Questions and answers on a minibinder for a GrpB family protein

One lysine on the target sits within reach of three acidic residues of the starting binder, and that cluster of charge is the most distinctive feature of the site. The target is a GrpB family protein from Devosiaceae, and the sequence used may be one domain of it. The binder is a 63-residue minibinder: two helices joined by a long loop.

Target sequence: MNDGVILADYDPAWARRFTIEQDRLRAVLEPEPLTIAHIGSTAIIGLAAKPVIDILIHVADRAQALASIPAVEALGYANVPNYVDPHRVVLIKRRADGERTHHVHVHSDADEVRRHLMFRDRLRTDPVALADYAALKRDLAQRFPADRAAYSKHKTAFIDAMVLGMGGPARKTPWNP

Starting binder sequence: MIEKEYKELEIKTHNAFYKHGVGVDEVDGDLYTPEDLENEKDKEDLKKLNKEYFELFEKYEAQ

Structure prediction before any mutation:
Amino acid sequence: MNDGVILADYDPAWARRFTIEQDRLRAVLEPEPLTIAHIGSTAIIGLAAKPVIDILIHVADRAQALASIPAVEALGYANVPNYVDPHRVVLIKRRADGERTHHVHVHSDADEVRRHLMFRDRLRTDPVALADYAALKRDLAQRFPADRAAYSKHKTAFIDAMVLGMGGPARKTPWNP
Amino acid sequence: MIEKEYKELEIKTHNAFYKHGVGVDEVDGDLYTPEDLENEKDKEDLKKLNKEYFELFEKYEAQ
């Protein structure tokens, strides 16, 4: 049953799925992006996650981000137009049954790229941070099994505090007092 | 003035999205979109607000 908050045990196939998709993206993107990176919880060995492969594509500017849309769509993605942050392009790939398989995040803002990578890299290298985040996600999934919005909102404070604590850039959302 | 209007719309848009938990966990890749909402009016309201924000962004900040 698809209820929006399902955590799967870490699957080594996630890294292979990323590599396959990275190669496909690299083949269609011109000019070559600055970075194509595996991000999100599936990028972290041993971390239970929703089994959707999140891919960050860092490009030089917003014009290049917008220009990338047709090429990424040719690989079976659909652009989510006007998604919250105009500095980011977001595309979603789905199976025939509607389940998401990949998210592509095209960023031209280097600070946002740093926020993604700092979080990922901390969890990859600090087993205490990893255990804390894993425990948080399990707790939230138990408390909010059918409320994806609440699940995501409660994770935000942990993520933002970690990035800021490492000297990374603040979230640029205007709801931050 | 356009700058003030733009900044006010930016805040309003992000607060509305935050209220519904849309676009809040961008770092861990969690993409909850207006299309995922069950309430059709909330869905349409967010999409309209975000479209207005992007249109004003194009006038004010995009090169």
């Amino acid at each position: 049953m698809n209820d929006g908050v399902i955590l799967a045990d870490y699957d080594p196939a996630w890294a292979r799925r990323f590599t396959i998709e990275q190669d496909r993206l690299r083949a269609v993107l011109e000019p070559e992006p600055l970075t194509i990176a595996h991000i999100g919880s599936t990028a972290i060995i041993g971390l239970a996650a929703k089994p959707v492969i999140d891919i960050l594509i860092h490009v030089a500017d917003r014009a290049q981000a917008l220009a990338s849309i047709p090429a990424v769509e040719a690989l079976g993605y659909a652009n989510v137009p006007n998604y919250v942050d105009p500095h980011r392009v977001v595309l979603i790939k789905r199976r025939a049954d509607g389940e998401r398989t990949h998210h592509v995040h095209v960023h031209s803002d280097a600070d946002e790229v740093r926020r993604h990578l700092m979080f990922r890299d901390r969890l990859r290298t600090d087993p205490v941070a990893l255990a804390d985040y894993a425990a948080l996600k399990r707790d939230l999934a138990q408390r909010f099994p059918a409320d994806r919005a609440a699940y995501s909102k409660h994770k935000t404070a942990f993520i933002d505090a970690m990035v800021l604590g490492m000297g990374g850039p603040a979230r640029k959302t205007p709801w931050n007092p | 003035m356009i700058e003030k209007e733009y900044k006010e719309l930016e805040i309003k848009t992000h607060n509305a999205f935050y209220k519904h938990g849309v676009g809040v966990d961008e770092v861990d890749g969690d993409l909850y979109t207006p299309e995922d909402l069950e309430n059709e009016k909330d869905k349409e309201d967010l999409k309209k607000l975000n479209k207005e924000y992007f249109e004003l962004f194009e006038k004010y900040e995009a090169q």

The lysine is the target's Lys155. Facing it are the binder's Asp25, Asp28 and Asp30, all in the loop. Nearby, the target offers more positive charge at Arg148, polar groups at Ser41 and Tyr133, and a greasy patch at Phe119 and Ile159. The binder's first helix runs by the target's Lys153 and Trp175, while its second helix lies along Asn82 to His87. Both the structures and the binding outcomes described here are computed, not measured, so experiments may show something different.

Each variant below is compared with the working design, meaning the best design so far. A variant predicted to bind better becomes the new working design, and its mutations are carried forward; otherwise the working design stays as it is.

Does the Asp28 to Thr, Asn50 to His variant enhance binding of the binder to the target?
Result: No, predicted binding is about unaltered, and the working design stays. In the loop, Asp28 hydrogen-bonds to the target's Ser41 and Tyr133, forms a salt bridge with Lys155, and rests against Phe119 and Tyr133. Thr28 keeps only the contact with Phe119 and Tyr133. On the second helix, the residue 50 side chain switches its hydrogen bond from the backbone of the target's Val84 to that of Tyr83. The binder's Glu26 also loses its salt bridge with Arg88. The contacts alone don't explain why so much lost polar bonding costs so little.

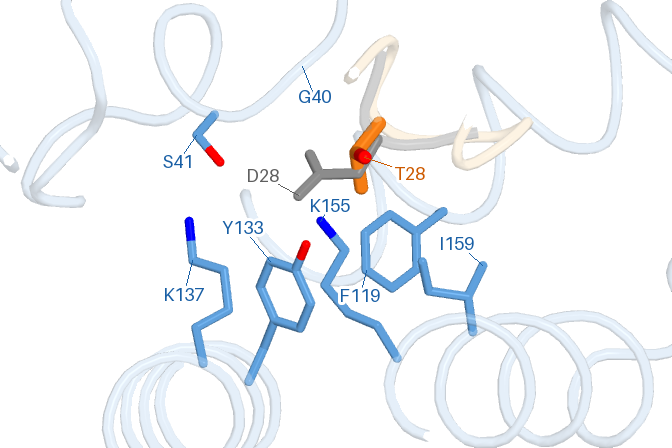
Close-up of Asp28 to Thr near the target's Ser41, Phe119, Tyr133 and Lys155, with the old side chain gray, the new one orange and the target's residues blue. Throughout, dashed lines are the polar contacts of just the one model drawn; only those that persist from model to model count as bonds in the text.

Tell me what His20 to Met, Val24 to Asp and Asp28 to Val together do to affinity for the target.
Result: They are predicted to lower it, so the working design stays. Val24, in the loop, rests against the target's Ser152 and Lys153, and its backbone bonds to Thr156 and Arg171; Asp24 has only loose contacts. Val28 loses the hydrogen bonds and salt bridge of Asp28 and leans on Phe119 and Ile159 instead. Position 20, at the end of the first helix, has little contact either way. The lost packing at position 24 is a possible reason. Position 28 is harder to blame, since Thr28 gives up the same polar bonds at no predicted cost.

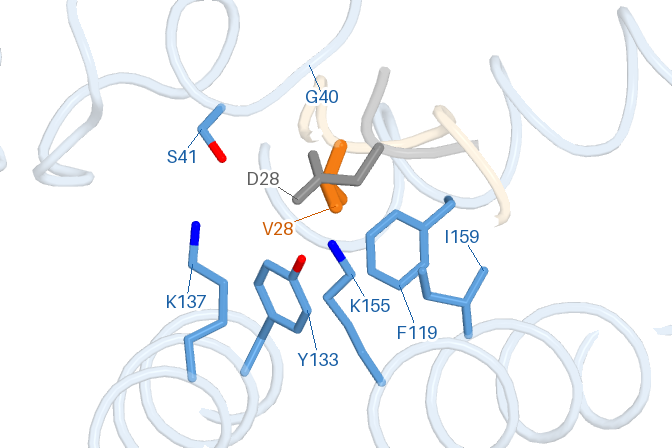
Close-up of Asp28 to Val near the target's Ser41, Phe119, Tyr133, Lys155 and Ile159.

Which direction does binding move with Gly23 to Ala, Tyr53 to Glu and Ala62 to Val?
Result: Sharply downward, by prediction, and the working design stays. Before the change, the backbone of Gly23 in the loop bonds to the target's Tyr83, Tyr53 on the second helix rests against Pro86, and Ala62 near the binder's end is only loosely in touch with the target's Arg62. The model finds no reliable placement for the variant, so its new contacts can't be read. Glutamate lacks the aromatic ring that Tyr53 sets against Pro86, which may contribute, but the three mutations can't be separated.

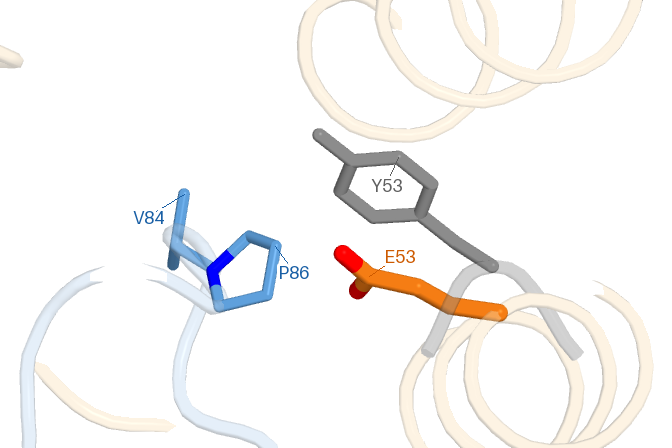
Close-up of Tyr53 to Glu near the target's Val84 and Pro86, with the variant laid onto the earlier design's pose.

If we make Gly29 to His, Asp36 to Trp and Glu61 to Thr, do we lose affinity?
Result: Yes, predicted affinity falls a long way, and the working design stays. In the loop, the backbone of Gly29 bonds to the target's His103, and Asp36 forms a salt bridge with Arg100. Glu61, on the second helix, is only loosely near His87. Again the variant has no dependable modelled position, so there are no new contacts to compare. Tryptophan has no charge to pair with Arg100, which is one plausible reason, though the bulky histidine in place of glycine could matter just as much.

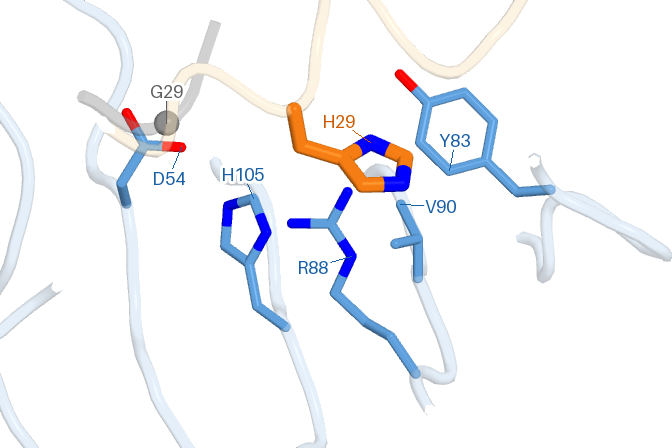
Close-up of Gly29 to His near the target's Asp54, Tyr83, Arg88, Val90 and His105, with the variant laid onto the earlier design's pose.

Classify the effect of Gly21 to Ala with Asp25 to Tyr on interface affinity: enhancing, neutral, or detrimental?
Result: Neutral, as predicted, and the working design stays. Asp25 rests against the target's Ser152 and Lys155 and forms a salt bridge with that lysine. Tyr25 gives this up and is only loosely near Arg88. Ala21, at the start of the loop, settles against Ala149, where Gly21 has only light contacts. Elsewhere the binder's Glu10 gains contact with Pro174, while Glu26 trades its salt bridge with Arg88 for a hydrogen bond to Thr156. The binder's Asp28 and Asp30 still pair with Lys155, which may soften the loss of Asp25.

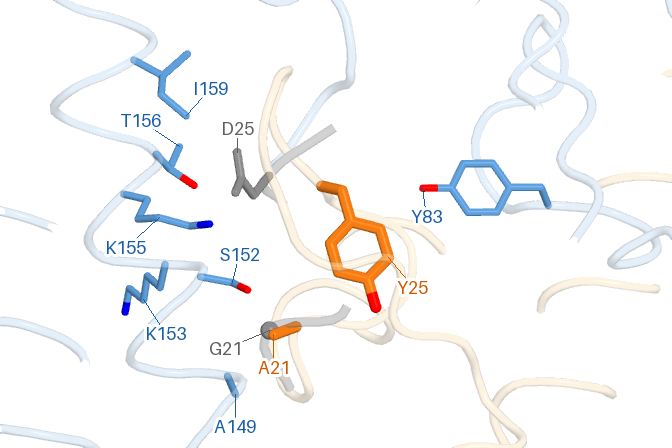
Close-up of Asp25 to Tyr and Gly21 to Ala near the target's Ala149, Ser152, Lys153 and Lys155.

Does the Phe17 to Ile, Phe54 to Met, Glu61 to Leu variant enhance binding of the binder to the target?
Result: No, it is predicted to reduce binding, and the working design stays. Phe54, on the second helix, spreads over the target's Asn82, Tyr83, Val84, Asp85 and Pro86; Met54 touches only Pro86. Ile17, on the first helix, still rests on Val84, and position 61 stays loosely near His87. In the loop, the backbones of Gly23 and Tyr32 both lose their hydrogen bonds to Tyr83, and Asp30 loses its bond to Ser152. That loosening of the loop may be part of the reason, but no single mutation can be held responsible.

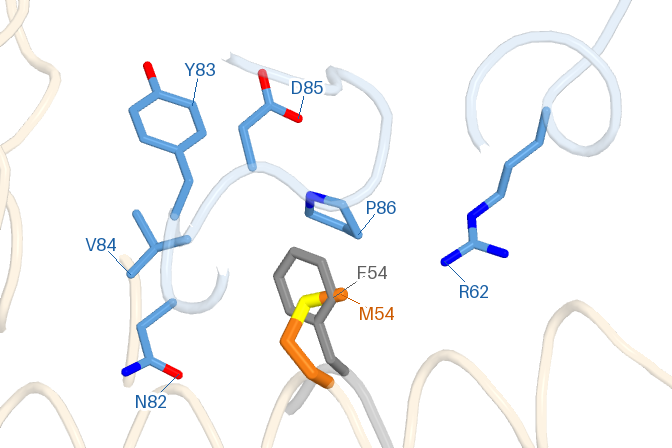
Close-up of Phe54 to Met near the target's Asn82, Tyr83, Val84, Asp85 and Pro86.

Tell me what Glu10 to Gln and Asp30 to Asn together do to affinity for the target.
Result: They leave it about unchanged, by prediction, and the working design stays. Asp30, in the loop, has salt bridges with the target's Arg148 and Lys155 and a hydrogen bond to Ser152. Asn30, being uncharged, keeps only the hydrogen bond. On the first helix, Glu10 has no lasting contact, whereas Gln10 rests against Pro174. That new contact and the surviving hydrogen bond may offset the lost charge pairing.

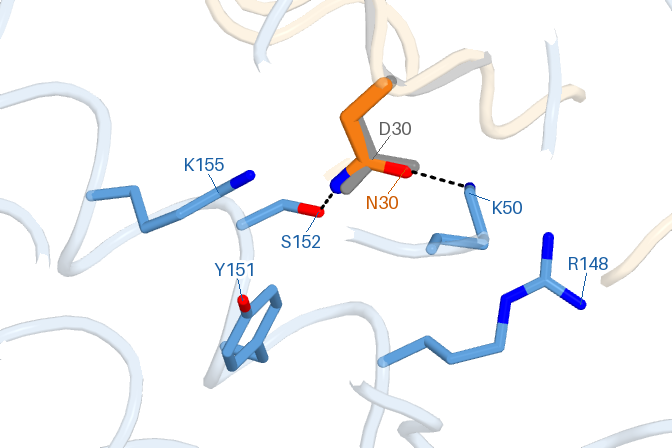
Close-up of Asp30 to Asn near the target's Lys50, Arg148, Ser152 and Lys155.

Which direction does binding move with Lys51 to Ile and Phe54 to Leu?
Result: Nowhere much; it is predicted to stay about flat, and the working design stays. Leu54 touches only the target's Pro86, having lost Phe54's contacts with Asn82, Tyr83, Val84 and Asp85. Position 51, also on the second helix, goes from a light contact with Asn82 to none. The Asn50 side chain moves its hydrogen bond from the backbone of Val84 to that of Tyr83. Leucine is still greasy enough to suit Pro86, which may be why the smaller contact is tolerated.

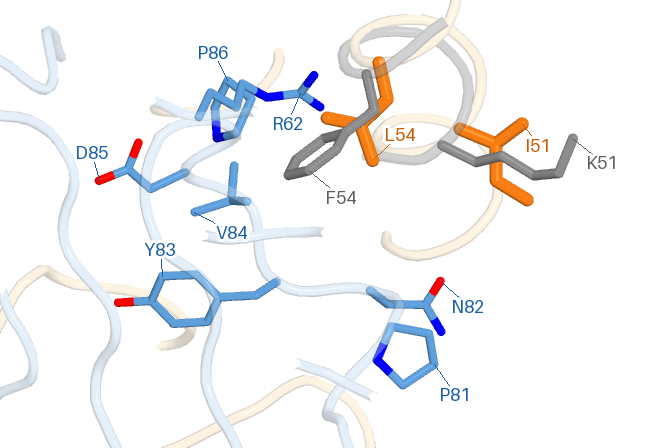
Close-up of Phe54 to Leu and Lys51 to Ile near the target's Asn82, Tyr83, Val84, Asp85 and Pro86.

If we make Tyr18 to Leu and Gly21 to Thr, do we lose affinity?
Result: Yes, predicted affinity falls, and the working design stays. Tyr18, on the first helix, lies against the target's Lys153 and Trp175, but Leu18 reaches only Trp175. Thr21 gains contact with Ala149. Elsewhere, Asp28 loses its contact with Phe119, and Asn50 loses its hydrogen bond to the backbone of Val84. Leucine has no aromatic ring to offer Lys153 and Trp175, a likely part of the reason, though Thr21 could also play a role.

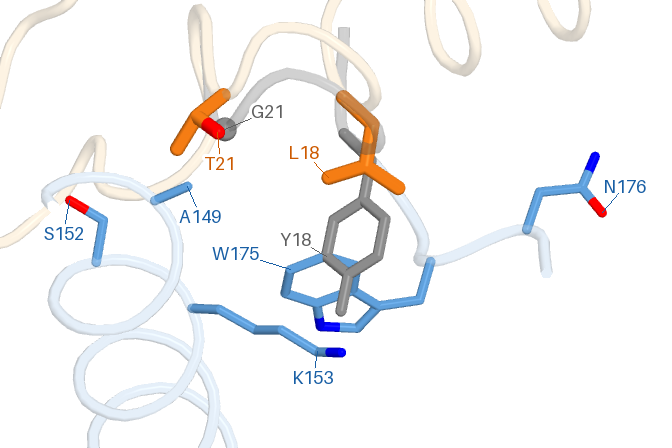
Close-up of Tyr18 to Leu and Gly21 to Thr near the target's Ala149, Ser152, Lys153 and Trp175.

Classify the effect of Ile11 to Leu with Tyr32 to Arg on interface affinity: enhancing, neutral, or detrimental?
Result: Enhancing, by prediction, so this variant becomes the working design and both mutations are carried forward. Ile11, on the first helix, has no lasting contact; Leu11 rests against the target's Trp175 and Asn176. Arg32, in the loop, keeps the backbone hydrogen bond to Tyr83 and the contact with Arg148, even though the two arginines carry like charge. The new greasy contact at Trp175 is a plausible source of the gain, but the two mutations aren't tested apart.

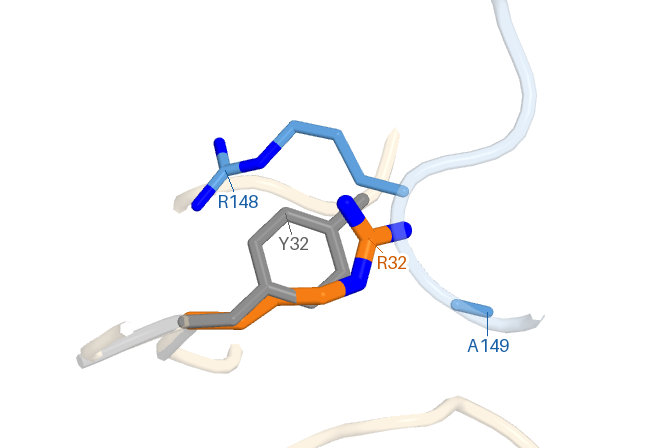
Close-up of Tyr32 to Arg near the target's Arg148 and Ala149.

Does the Asn15 to Ile, Glu26 to Trp, Leu31 to Met variant enhance binding of the binder to the target?
Result: No, it is predicted to reduce binding, and the working design stays. Asn15, on the first helix, hydrogen-bonds to the backbone of the target's Asn176 and touches Trp175; Ile15 keeps only Trp175. In the loop, Glu26 has a salt bridge with Arg171, which Trp26 replaces with contacts to Arg88 and His105 and a backbone bond to His116. Met31 keeps all of Leu31's contacts and adds Ile92. The lost polar bonds at positions 15 and 26 may explain the drop, since neither new side chain can replace them.

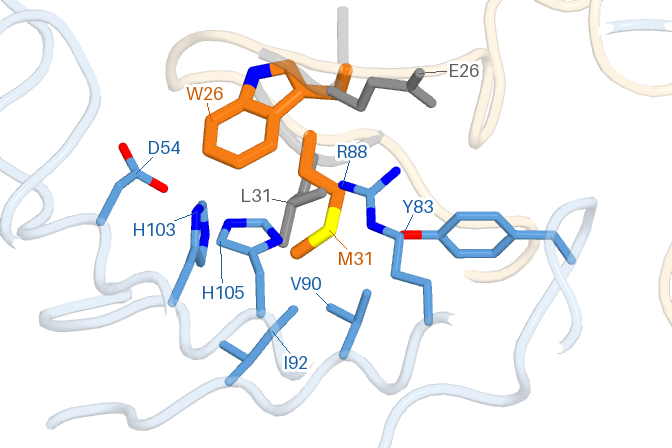
Close-up of Leu31 to Met and Glu26 to Trp near the target's Tyr83, Arg88, Val90, Ile92, His103 and His105.

Tell me what Asp30 to Glu and Arg32 to Gln together do to affinity for the target.
Result: They are predicted to lower it, and the working design stays. Glu30 keeps the salt bridge with the target's Arg148 but swaps Lys155 for Lys50 and loses the hydrogen bond to Ser152. Gln32 keeps its backbone bond to Tyr83, still touches Arg148, and now hydrogen-bonds to it. Farther away, Leu11 loses Trp175 and Val24 loses Thr156. Those lost contacts may contribute, but the changes at the mutated positions don't clearly account for the result.

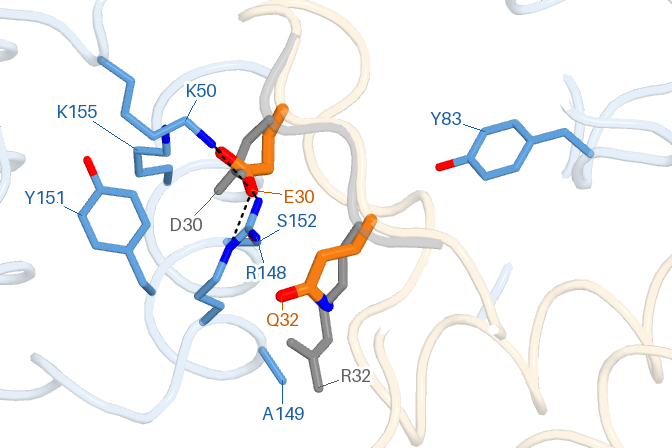
Close-up of Asp30 to Glu and Arg32 to Gln near the target's Lys50, Tyr83, Arg148, Ser152 and Lys155.

Which direction does binding move with Arg32 to His and Lys51 to Gln?
Result: Downward, by prediction, and the working design stays. His32 still rests against the target's Arg148, but the backbone hydrogen bond from this position to Tyr83 is gone. On the second helix, Gln51 gains a hydrogen bond to Asn82, where Lys51 has only a light contact. The missing backbone bond may outweigh that gain, although the two mutations come as a pair.

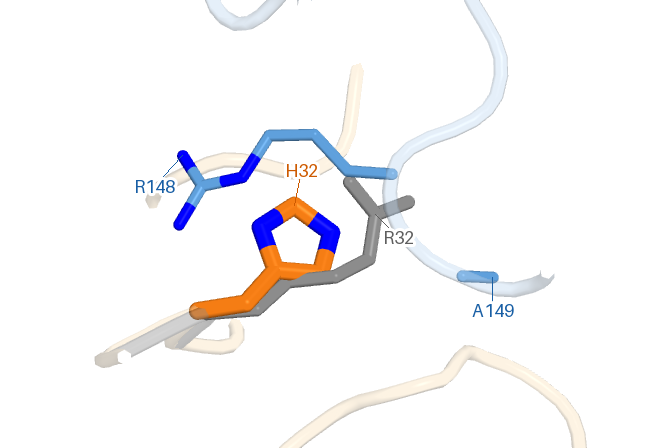
Close-up of Arg32 to His near the target's Arg148 and Ala149.

If we make Tyr18 to Gln, Leu31 to Met and Phe54 to Trp, do we lose affinity?
Result: Yes, a great deal by prediction, and the working design stays. Tyr18 touches the target's Lys153, Trp175 and Pro177, with a backbone bond to Lys153; Gln18 keeps only Trp175. Met31 loses Tyr83 but gains Ile92. Trp54 rests on Leu66 and Pro86, giving up Asn82, Val84 and Asp85. Leu11 also loses Trp175, and Asn15 loses its bond to the backbone of Asn176. Like leucine, glutamine has no ring to offer at position 18, which may contribute, but the blame can't be divided among three mutations.

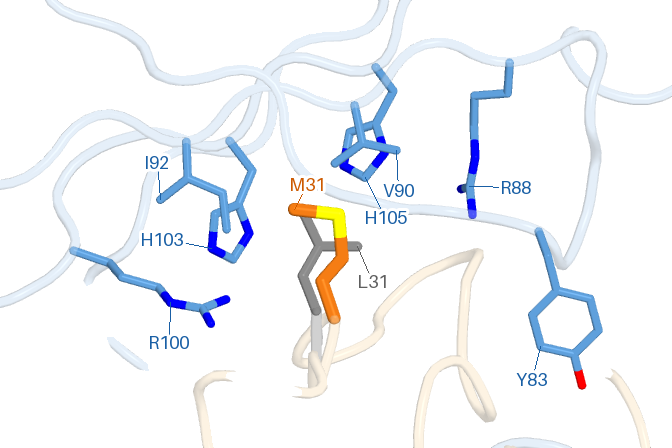
Close-up of Leu31 to Met near the target's Tyr83, Val90, Ile92, Arg100, His103 and His105.

Classify the effect of His14 to Glu, Leu31 to Phe and Arg32 to Asn on interface affinity: enhancing, neutral, or detrimental?
Result: Detrimental, by prediction, and the working design stays. His14, on the first helix, rests against the target's Val84 and Thr173; Glu14 is only loosely near Arg171 and Thr173. Phe31 keeps every contact of Leu31 and adds Ile92. Asn32 keeps the backbone bond to Tyr83 and hydrogen-bonds to Arg148. Along the first helix, Leu11 loses Trp175 and Asn15 loses Asn176. This weaker hold by the first helix is a plausible reason.

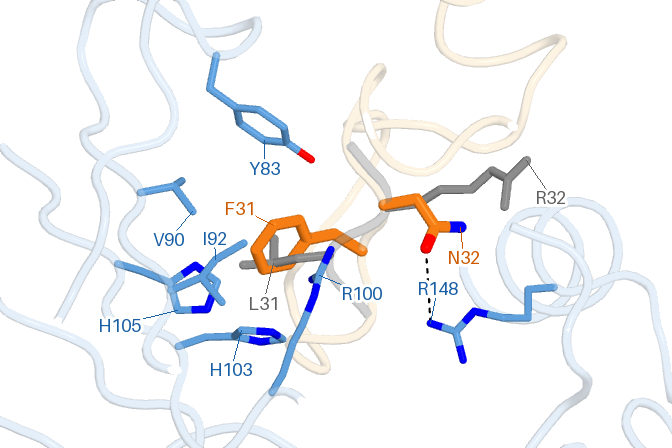
Close-up of Leu31 to Phe and Arg32 to Asn near the target's Tyr83, Val90, Ile92, Arg100, His103, His105 and Arg148.

Does the Asp36 to Lys, Phe54 to Met variant enhance binding of the binder to the target?
Result: No, it is predicted to reduce binding severely, and the working design stays. Asp36, at the far end of the loop, pairs with the target's Arg100; Lys36 puts a second positive charge beside it. Met54 keeps Val84 and Pro86 but loses Asn82 and Asp85. The backbone bonds from Gly23 to Tyr83 and from Val24 to Thr156 also disappear. Replacing attraction with repulsion at Arg100 is a likely contributor, though Met54 may add to the loss.

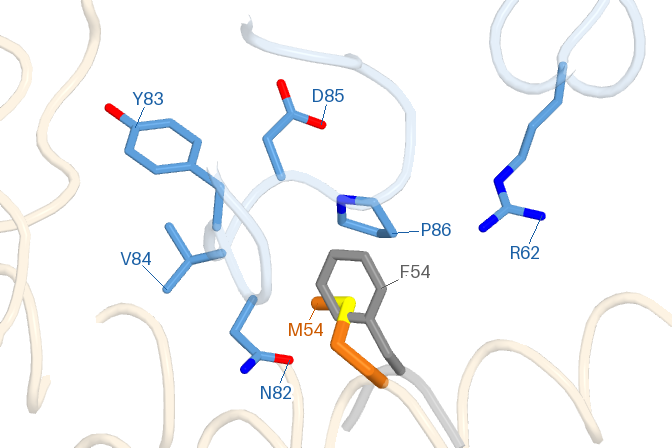
Close-up of Phe54 to Met near the target's Asn82, Tyr83, Val84, Asp85 and Pro86.

Tell me what Phe17 to Asn and Val27 to Leu together do to affinity for the target.
Result: They are predicted to raise it, so this variant becomes the working design and both mutations are carried forward. Leu27, in the loop, touches the target's Arg115, His116, Phe119 and Ile159; it gains the side-chain contact with His116 but loses Val27's backbone bond there. Asn17, on the first helix, has only a light contact with Val84, where Phe17 rests firmly. Elsewhere, Asp28 gains a salt bridge with Lys137, while Glu26 loses the one with Arg171. The larger greasy side chain at position 27 suits Phe119 and Ile159 and may help, but the pair isn't split.

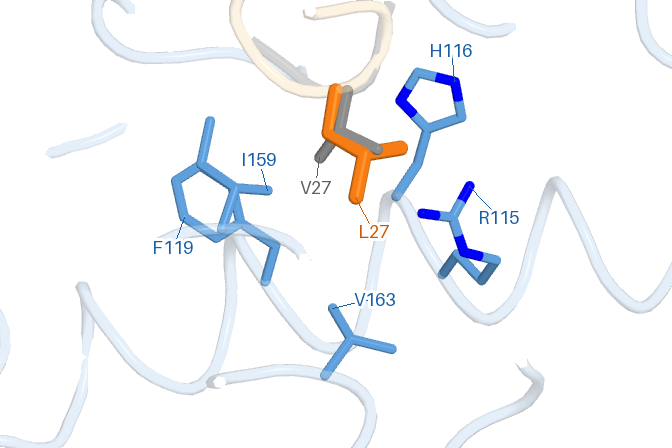
Close-up of Val27 to Leu near the target's Arg115, His116, Phe119, Ile159 and Val163.

Which direction does binding move with Lys19 to Glu and Pro34 to Ile?
Result: Nowhere much; it is predicted to stay about flat, and the working design stays. Position 19, late in the first helix, bonds through its backbone to the target's Lys153 before and after. Position 34, in the loop, has no lasting contact either way. Glu26 gains a salt bridge with Arg171 and a hydrogen bond to Thr173, while Val22 loses Tyr83 and Leu31 loses Ile92. These gains and losses may cancel.

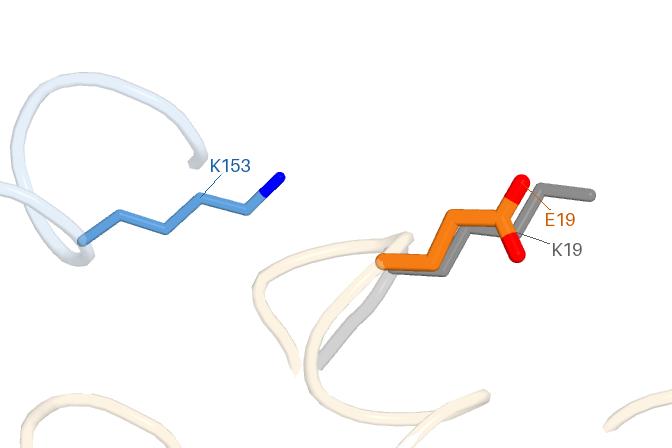
Close-up of Lys19 to Glu near the target's Lys153.

If we make Met1 to Ser, Ile2 to Leu and Lys19 to Glu, do we lose affinity?
Result: No, we are predicted to gain it, so this variant becomes the working design and all three mutations are carried forward. Positions 1 and 2, at the binder's start, have no lasting contact before or after, and residue 19 keeps its backbone bond to the target's Lys153. Glu26 gains the salt bridge with Arg171 and the hydrogen bond to Thr173, but gives up Arg88. Since Glu19 brings the same Glu26 gains alongside Ile34 with no predicted improvement, the contacts don't fully explain this one.

That is the last variant, and the working design it leaves is the best of all, predicted to bind far better than the start. It carries seven mutations: Met1 to Ser, Ile2 to Leu, Ile11 to Leu, Phe17 to Asn, Lys19 to Glu, Val27 to Leu and Tyr32 to Arg.

Final binder sequence: SLEKEYKELELKTHNANYEHGVGVDELDGDLRTPEDLENEKDKEDLKKLNKEYFELFEKYEAQ

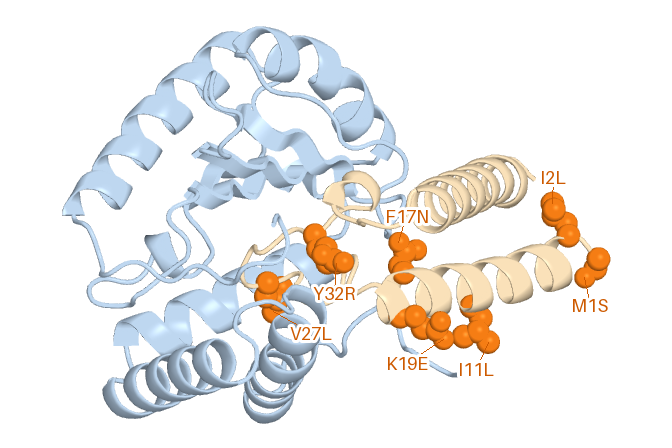
The whole final complex, with the target pale blue, the binder pale orange and the side chains that differ from the start shown as orange spheres.

What does this target want from a binder? The predictions favor a loop rich in acidic side chains, set against the target's positive charges. In the final model, Asp25, Asp28 and Asp30 serve Lys155, Lys137, Lys50 and Arg148, while Glu26 pairs with Arg115 and Arg171. No single one of the three aspartates looks indispensable, since Tyr25, Thr28 and Asn30 each appear in a variant with about the same predicted binding. Asp36, beside Arg100, looks less replaceable: both variants that change it, to Trp or Lys, are predicted to be far worse, though each carries other mutations.

Greasy and aromatic side chains do the rest. Position 18 favors tyrosine against Lys153 and Trp175, as the variants with leucine or glutamine there both fall. Leucine at 27 suits the patch around Phe119 and Ile159, and leucine at 11 can reach Trp175; each arrives in an improved variant, but with a partner. On the second helix, phenylalanine at 54 covers Asn82 to Pro86 well. Leucine is tolerated there, while methionine and tryptophan appear only in weaker variants. Leucine at 31 and arginine at 32 are also the safer choices, although the contacts don't fully say why.

The things to avoid are a positive charge beside Arg100, the loss of the ring at position 18, and, more tentatively, a bulky side chain in place of Gly29 or an acidic one in place of Tyr53, which faces Pro86.